The target is the ribosomal processing cysteine protease Prp from Tissierella, possibly a single domain of it, with this sequence: MIKIKLFSDSLGNIKSYDIKGHANFAPFGEDIVCAAISVLSQTTLMGLVEVLQLQRNEIFYKIDEDTGYLNVELKNVKNERVLEKTQILLQTFKLGIESIRENYPGNVKIEYRRCDR

The binder is a nanobody of 124 residues, numbered sequentially along the chain, and its starting sequence is: QVQLQESGGGLVQAGGSLRLSCAASGRTFRIVYMGWFRQAPGKEREFVATVNWKGDSTVYADFVKGRFTLSRDNAKNMVYLQMNSLKPEDTAVYYCGAEVVLLDGTFYGIKIYWGQGTQVTVSS

The starting design sets its three binding loops, CDR1 to CDR3, against a surface built from two helical stretches, neighbouring strands and the loops between them. The middle of this surface is greasy, with Leu45, Met46 and Val49 of the target, while charged residues stand around it: Glu50, Arg56 and Glu65. In CDR1, the binder's Arg30 forms a salt bridge with Glu50, Val32 lies against Val49 and Glu50, and Tyr33 reaches Val49, Gln55, Arg56 and Ile59 while hydrogen-bonding to the backbone of Leu54. In CDR2, Asn52 bonds to the backbone of the 53–54 loop and of Val49, with Thr50, Ser57 and Val59 close by. In CDR3, Glu99 pairs with Arg56, Lys111 pairs with Glu65, and Val101, Tyr108 and Ile110 cover the greasy centre. Structures and outcomes alike are computed: every change in binding described here is a prediction, not a measurement.

The first round combines two mutations, histidine in place of Asn52 and arginine in place of Lys111. Asn52 hydrogen-bonds to the backbone of Val49, Gln53 and Leu54 and rests on Gln53; Lys111 holds a salt bridge with Glu65. For this binder, the pair is predicted to help binding, and both mutations enter the reference. His52 keeps only the backbone bond to Val49, along with its contact on Gln53, while Arg111 keeps the salt bridge and also lies against Glu65. Ser57 loses its hydrogen bond to Gln55. The gain comes despite fewer hydrogen bonds, so the contacts do not fully explain it, and the two mutations cannot be separated here.

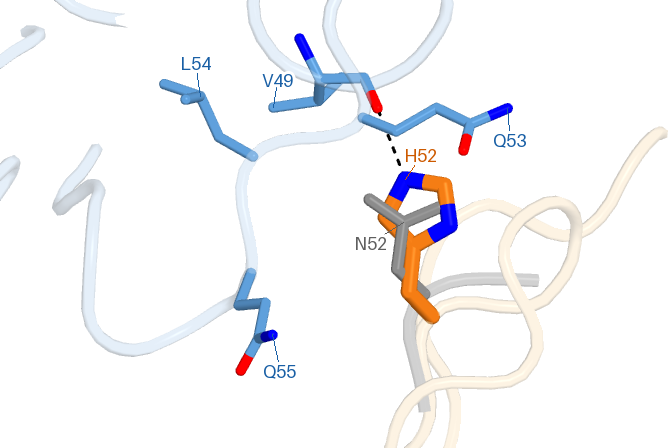
Histidine in place of Asn52, with the old side chain in gray, the new one in orange and the target's Val49, Gln53, Leu54 and Gln55 in blue. Dashes in these pictures mark polar contacts in a single prediction; the text goes by what most predictions agree on, which may be fewer bonds.

The second round makes a single mutation, aspartate in place of Glu99. Glu99 lies against Arg56, forms a salt bridge with it and hydrogen-bonds to Tyr61. Once aspartate is introduced, the interaction between this binder and the target is predicted to strengthen, and Asp99 joins the reference. The shorter acid keeps both the salt bridge and the hydrogen bond, and now rests on Tyr61 as well. Ile112 also gains contact with Tyr61, and Ser57 regains its bond to Gln55. A likely reason is that aspartate retains the negative charge Arg56 calls for while its smaller size allows a closer fit.

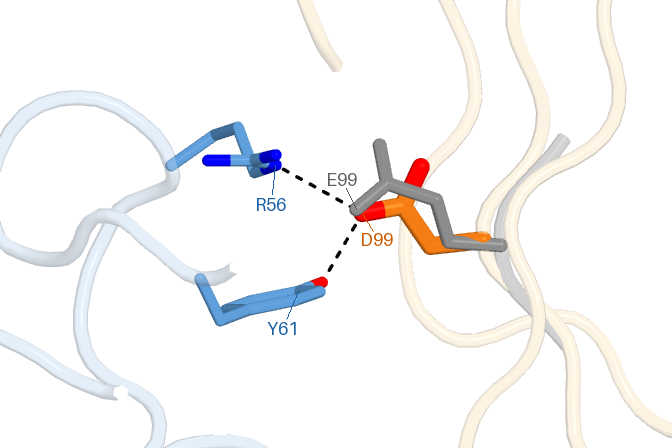
Aspartate in place of Glu99, beside the target's Arg56 and Tyr61.

The third round pairs glutamate in place of Val59 with serine in place of Gly109. In the reference, Val59 lies against Asn57, and Gly109 makes only slight contact with Gln42 and Met46. The predicted outcome of the two mutations is no real change in binding to the target, and the reference stands. Glu59 hydrogen-bonds to Asn57 and to the backbone of Arg56 and Asn57, and Ser109 settles on Gln42. Elsewhere, Phe107 moves from Glu65 to Ser38 and Val39, and Tyr108 gives up Val39 and Gln42. The new polar contacts are probably offset by these losses.

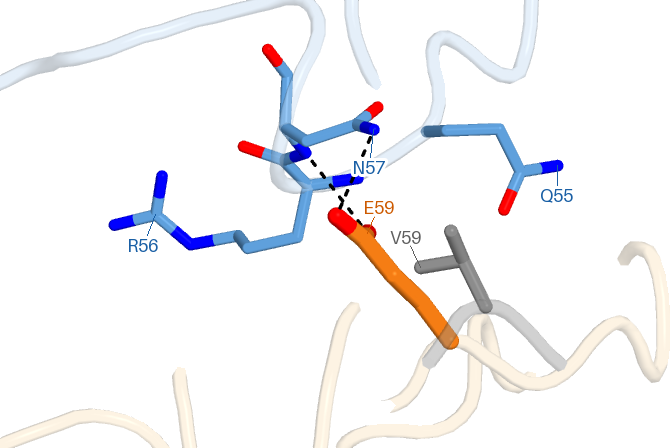
Glutamate in place of Val59, beside the target's Gln55, Arg56 and Asn57.

The fourth round keeps glutamate in place of Val59 but joins it to valine in place of Thr50. Thr50 rests on Arg56, and Val59 again touches only Asn57. For this binder, the combination is predicted to be binding-neutral, so neither mutation is carried forward. Val50 keeps the contact with Arg56, and Glu59 gains hydrogen bonds to Asn57 and to the backbone of Arg56 and Asn57, plus contact with Gln55 and Arg56. A second partner thus leaves Glu59 tolerated but without visible advantage, perhaps because a polar side chain pays to shed its water.

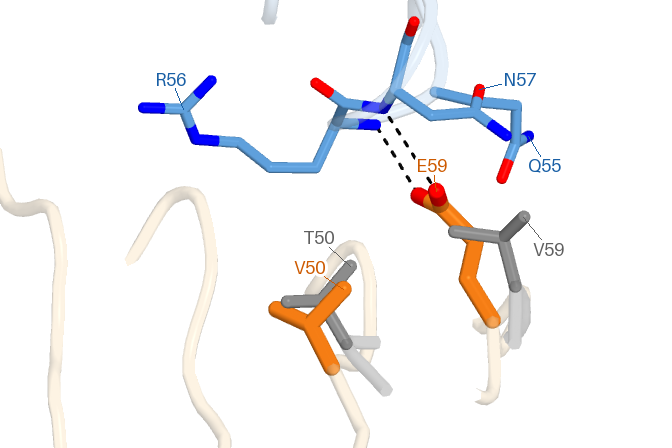
Glutamate in place of Val59 and valine in place of Thr50, beside the target's Gln55, Arg56 and Asn57.

The fifth round makes four mutations: leucine in place of Val32, tryptophan in place of His52, glutamine in place of Gly109 and lysine in place of Ile112. Val32 lies against Val49 and Glu50, His52 bonds to the backbone of Val49 and rests on Gln53, Gly109 has slight contact with Gln42 and Met46, and Ile112 covers Tyr61. Once all four are introduced, the interaction between this binder and the target is predicted to weaken greatly, and the reference is kept. Leu32 retains its predecessor's contacts. Trp52 touches Val49 and Gln53 but loses the backbone bond, Gln109 makes only slight contact with Gln42, and Lys112 bonds to the backbone of Tyr61 yet sits near Arg56. Repulsion between those two positive charges may contribute, though no single mutation can be blamed.

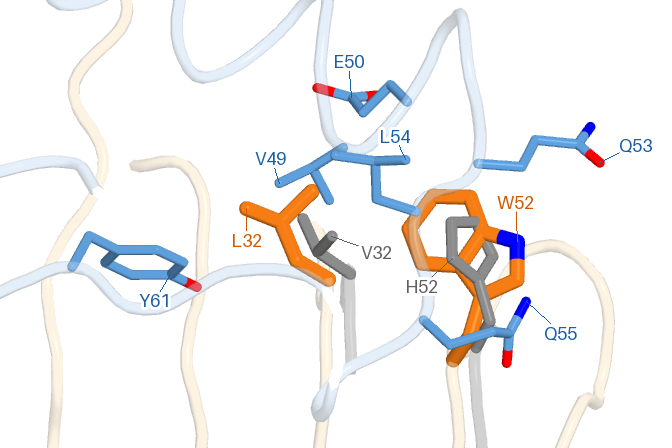
Tryptophan in place of His52 and leucine in place of Val32, beside the target's Val49, Glu50, Gln53, Leu54, Gln55 and Tyr61.

The sixth round puts lysine in place of Arg111, restoring the starting residue at that position alone. Arg111 lies against Glu65 and forms a salt bridge with it. The predicted outcome of this mutation is no real change in binding to the target, and Arg111 stays in the reference. Lys111 keeps the salt bridge and loses only the broader contact, which suggests that positive charge matters more here than the exact side chain. It also hints that His52 brought most of the first round's gain.

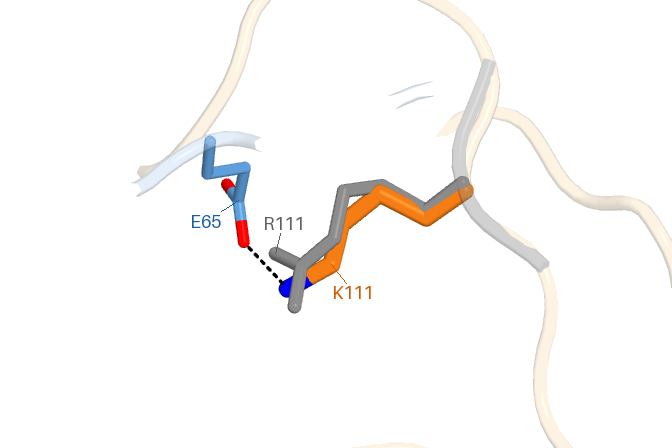
Lysine in place of Arg111, beside the target's Glu65.

The seventh round combines phenylalanine in place of His52 with threonine in place of Val101. His52 bonds to the backbone of Val49 and rests on Gln53; Val101 has only slight contact with Glu50. For this binder, the pair is predicted to hinder binding severely, and the reference is unchanged. Phe52 still rests on Gln53 but loses the bond to Val49, which its hydrocarbon ring cannot make. Thr101 touches the target as lightly as valine did, so the loss at position 52 is the likelier cause, though the pair is not separated.

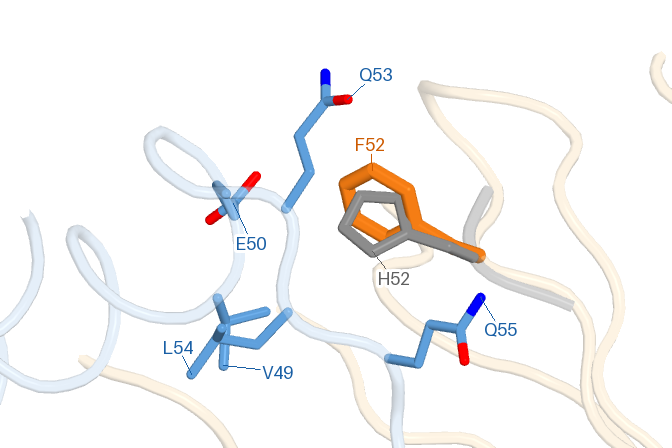
Phenylalanine in place of His52, beside the target's Val49, Glu50, Gln53, Leu54 and Gln55.

The eighth round places serine in place of Thr58, a residue at the edge of CDR2 with no more than slight contact with Gln55. Once serine is introduced, the interaction between this binder and the target is predicted to persist unaltered, and Thr58 remains. Ser58 has the same faint contact. Removing one methyl group from a side chain this far out probably has little to disturb.

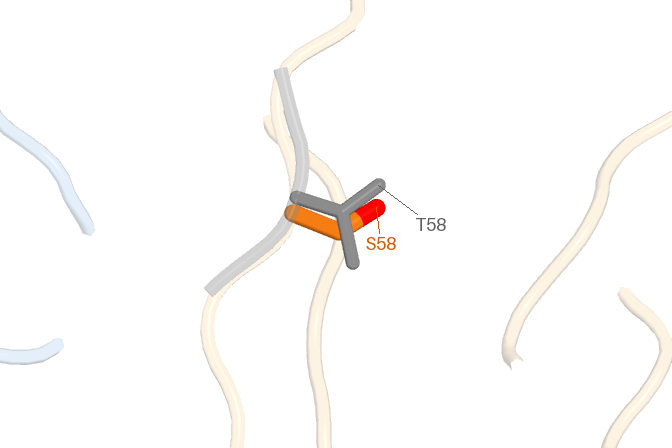
Serine in place of Thr58, with no target residue close enough to be drawn.

The ninth round brings four mutations together: valine in place of Thr50, glutamate in place of Val59, serine in place of Gly109 and methionine in place of Ile110. Thr50 rests on Arg56, Val59 on Asn57, and Gly109 has slight contact with Gln42 and Met46. Ile110 lies against Leu45, Met46, Tyr61 and Ile63, and its backbone bonds to Gln42. The predicted outcome of the set is a gain in binding to the target, and all four mutations enter the reference. Met110 keeps the backbone bond, exchanges Ile63 for Val49 and stays on Leu45, Met46 and Tyr61. Glu59 bonds to the backbone of Arg56 and Asn57, and Ser109 rests on Gln42. The first three mutations have already appeared in pairs without effect, so the flexible, greasy Met110 is a plausible source of the gain, but the four acting together cannot be excluded.

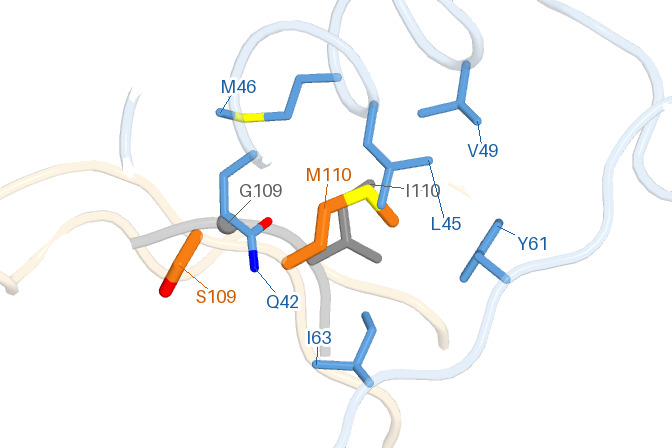
Methionine in place of Ile110 and serine in place of Gly109, beside the target's Gln42, Leu45, Met46, Val49, Tyr61 and Ile63.

The tenth round puts alanine in place of Ser57, which now has only slight contact with Gln55. For this binder, the mutation is predicted to be binding-neutral, and Ser57 is retained. Ala57 has no steady contact with the target, so the serine hydroxyl probably contributes little.

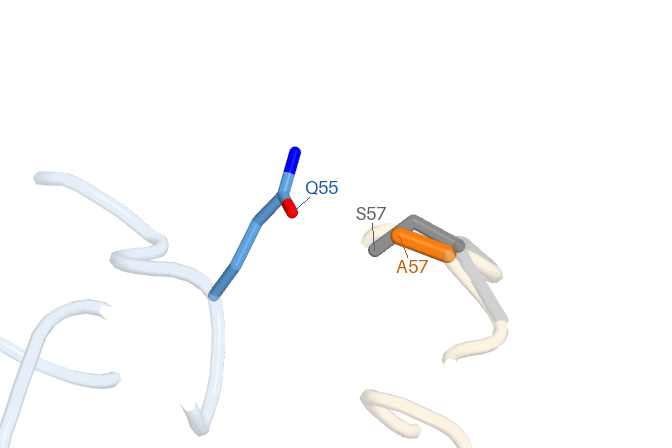
Alanine in place of Ser57, beside the target's Gln55.

The eleventh round tests arginine in place of the same Ser57. Once arginine is introduced, the interaction between this binder and the target is predicted to weaken, and Ser57 stays. Arg57 hydrogen-bonds to the backbone of Val49 and Leu54 and covers Gln53 and Gln55, and His52 gains a bond to Glu50. In exchange, Val32 and Tyr33 both lose Val49, and Tyr33 loses its bond to the backbone of Leu54. The long side chain probably crowds out contacts worth more than those it makes.

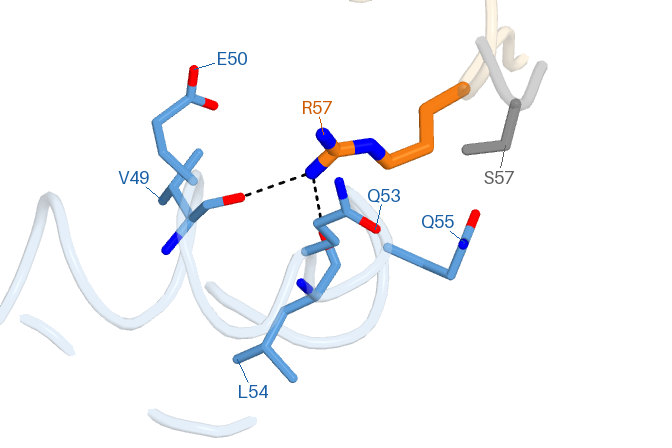
Arginine in place of Ser57, beside the target's Val49, Glu50, Gln53, Leu54 and Gln55.

The twelfth round makes four mutations: tryptophan in place of Val32, leucine in place of Tyr33, aspartate in place of Ser57 and glutamine in place of Val101. Val32 lies against Val49 and Glu50; Tyr33 covers Val49, Arg56 and Tyr61 and bonds to the backbone of Leu54; Ser57 has slight contact with Gln55; Val101 rests on Met46. The predicted outcome of the set is a large loss of binding to the target, and none is kept. Trp32 spreads over Leu45, Val49, Glu50 and Tyr61, but Leu33 keeps only Val49, and Asp57 and Gln101 make only slight contact. The whole binder shifts on the surface. Losing the tyrosine's ring and hydroxyl may be part of the cause, though the mutations are not separated.

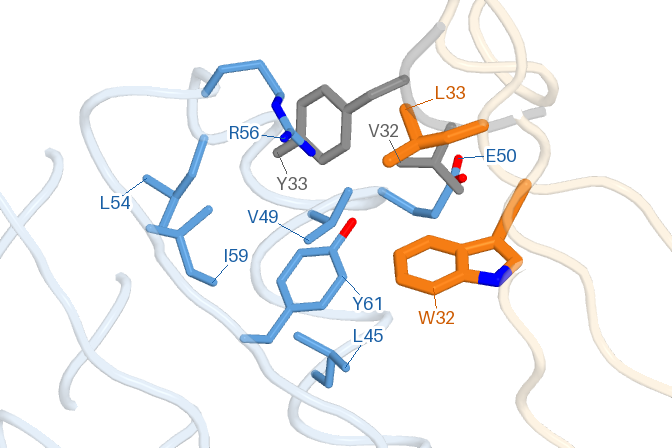
Leucine in place of Tyr33 and tryptophan in place of Val32, beside the target's Leu45, Val49, Glu50, Leu54, Arg56, Ile59 and Tyr61.

The thirteenth round returns threonine in place of Val50 and adds aspartate in place of Ser109. Val50 rests on Arg56 and Ser109 on Gln42. For this binder, the pair is predicted to hinder binding severely, and the reference holds. Thr50 has only slight contact with Arg56, Glu59 loses Gln55 and Arg56, and Asp109 sits near Glu65. Repulsion between these two negative charges is a likely contributor, but the share of each mutation is unknown.

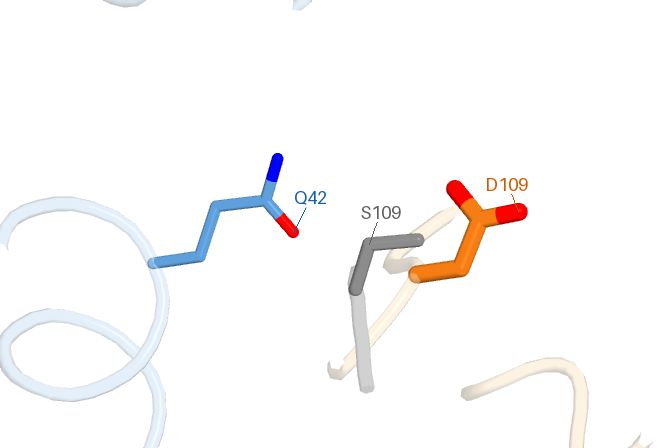
Aspartate in place of Ser109, beside the target's Gln42.

The fourteenth round places lysine in place of Arg30, which forms a salt bridge with Glu50. Once lysine is introduced, the interaction between this binder and the target is predicted to persist unaltered, and Arg30 stays. Lys30 forms the same salt bridge, so either positive side chain appears to satisfy Glu50.

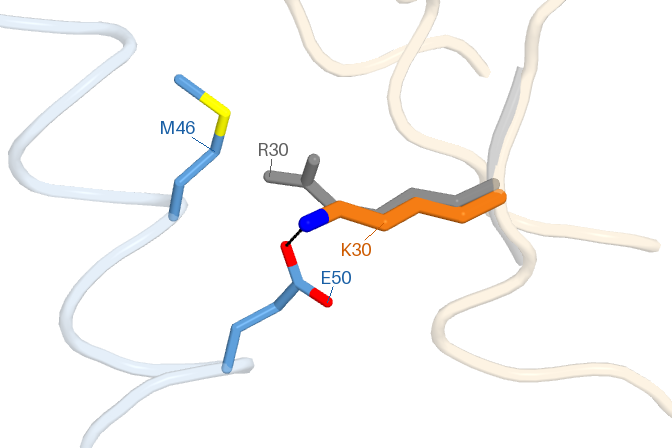
Lysine in place of Arg30, beside the target's Met46 and Glu50.

The fifteenth round combines tryptophan in place of Tyr33 with tyrosine in place of Arg111. Tyr33 covers Val49, Arg56 and Tyr61 and bonds to the backbone of Leu54; Arg111 holds its salt bridge with Glu65. The predicted outcome of the pair is a large loss of binding to the target, and neither is adopted. Trp33 keeps the greasy contacts and adds Ile59 but loses the bond to Leu54, while Tyr111 touches Ile63 and Glu65 without a charge to pair. Either loss could matter, and the pair does not separate them.

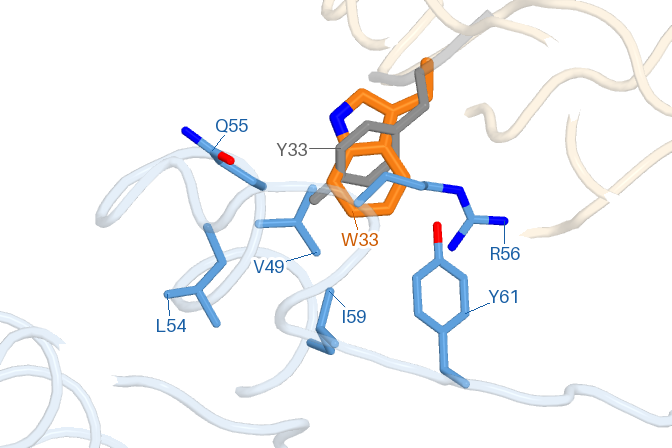
Tryptophan in place of Tyr33, beside the target's Val49, Leu54, Gln55, Arg56, Ile59 and Tyr61.

The best design overall is therefore the reference set in the ninth round, predicted to bind far better than the start. It carries His52, Arg111, Asp99, Val50, Glu59, Ser109 and Met110, and its sequence is: QVQLQESGGGLVQAGGSLRLSCAASGRTFRIVYMGWFRQAPGKEREFVAVVHWKGDSTEYADFVKGRFTLSRDNAKNMVYLQMNSLKPEDTAVYYCGADVVLLDGTFYSMRIYWGQGTQVTVSS

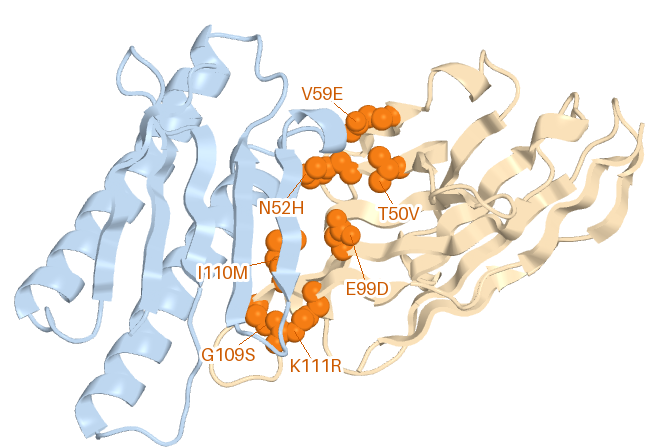
The whole final complex, with the target in pale blue, the binder in pale orange and the side chains that differ from the start as orange spheres.

The predictions favor a binder that matches this target's charges around a greasy centre. Position 99 wants a short acid: aspartate for glutamate, tested alone, is the clearest gain, facing Arg56 and Tyr61. Positions 30 and 111 want a positive charge for Glu50 and Glu65, and lysine and arginine serve equally well at each. Position 52 favors histidine; phenylalanine and tryptophan appear only in sets that fail badly, and both lose the bond to Val49. Position 33 appears to want tyrosine, whose bond to the Leu54 backbone is missing in every weakened variant that alters this residue. Position 110 wants a greasy side chain over Leu45, Met46 and Tyr61, with methionine probably better than isoleucine. Position 57 should stay small, since alanine is harmless and arginine costs binding. Glutamate at 59 is tolerated, and its own benefit is unproven, as is that of valine at 50. What to avoid, more tentatively because the evidence comes from combined mutations, is a positive charge at 112 near Arg56 or a negative one at 109 near Glu65.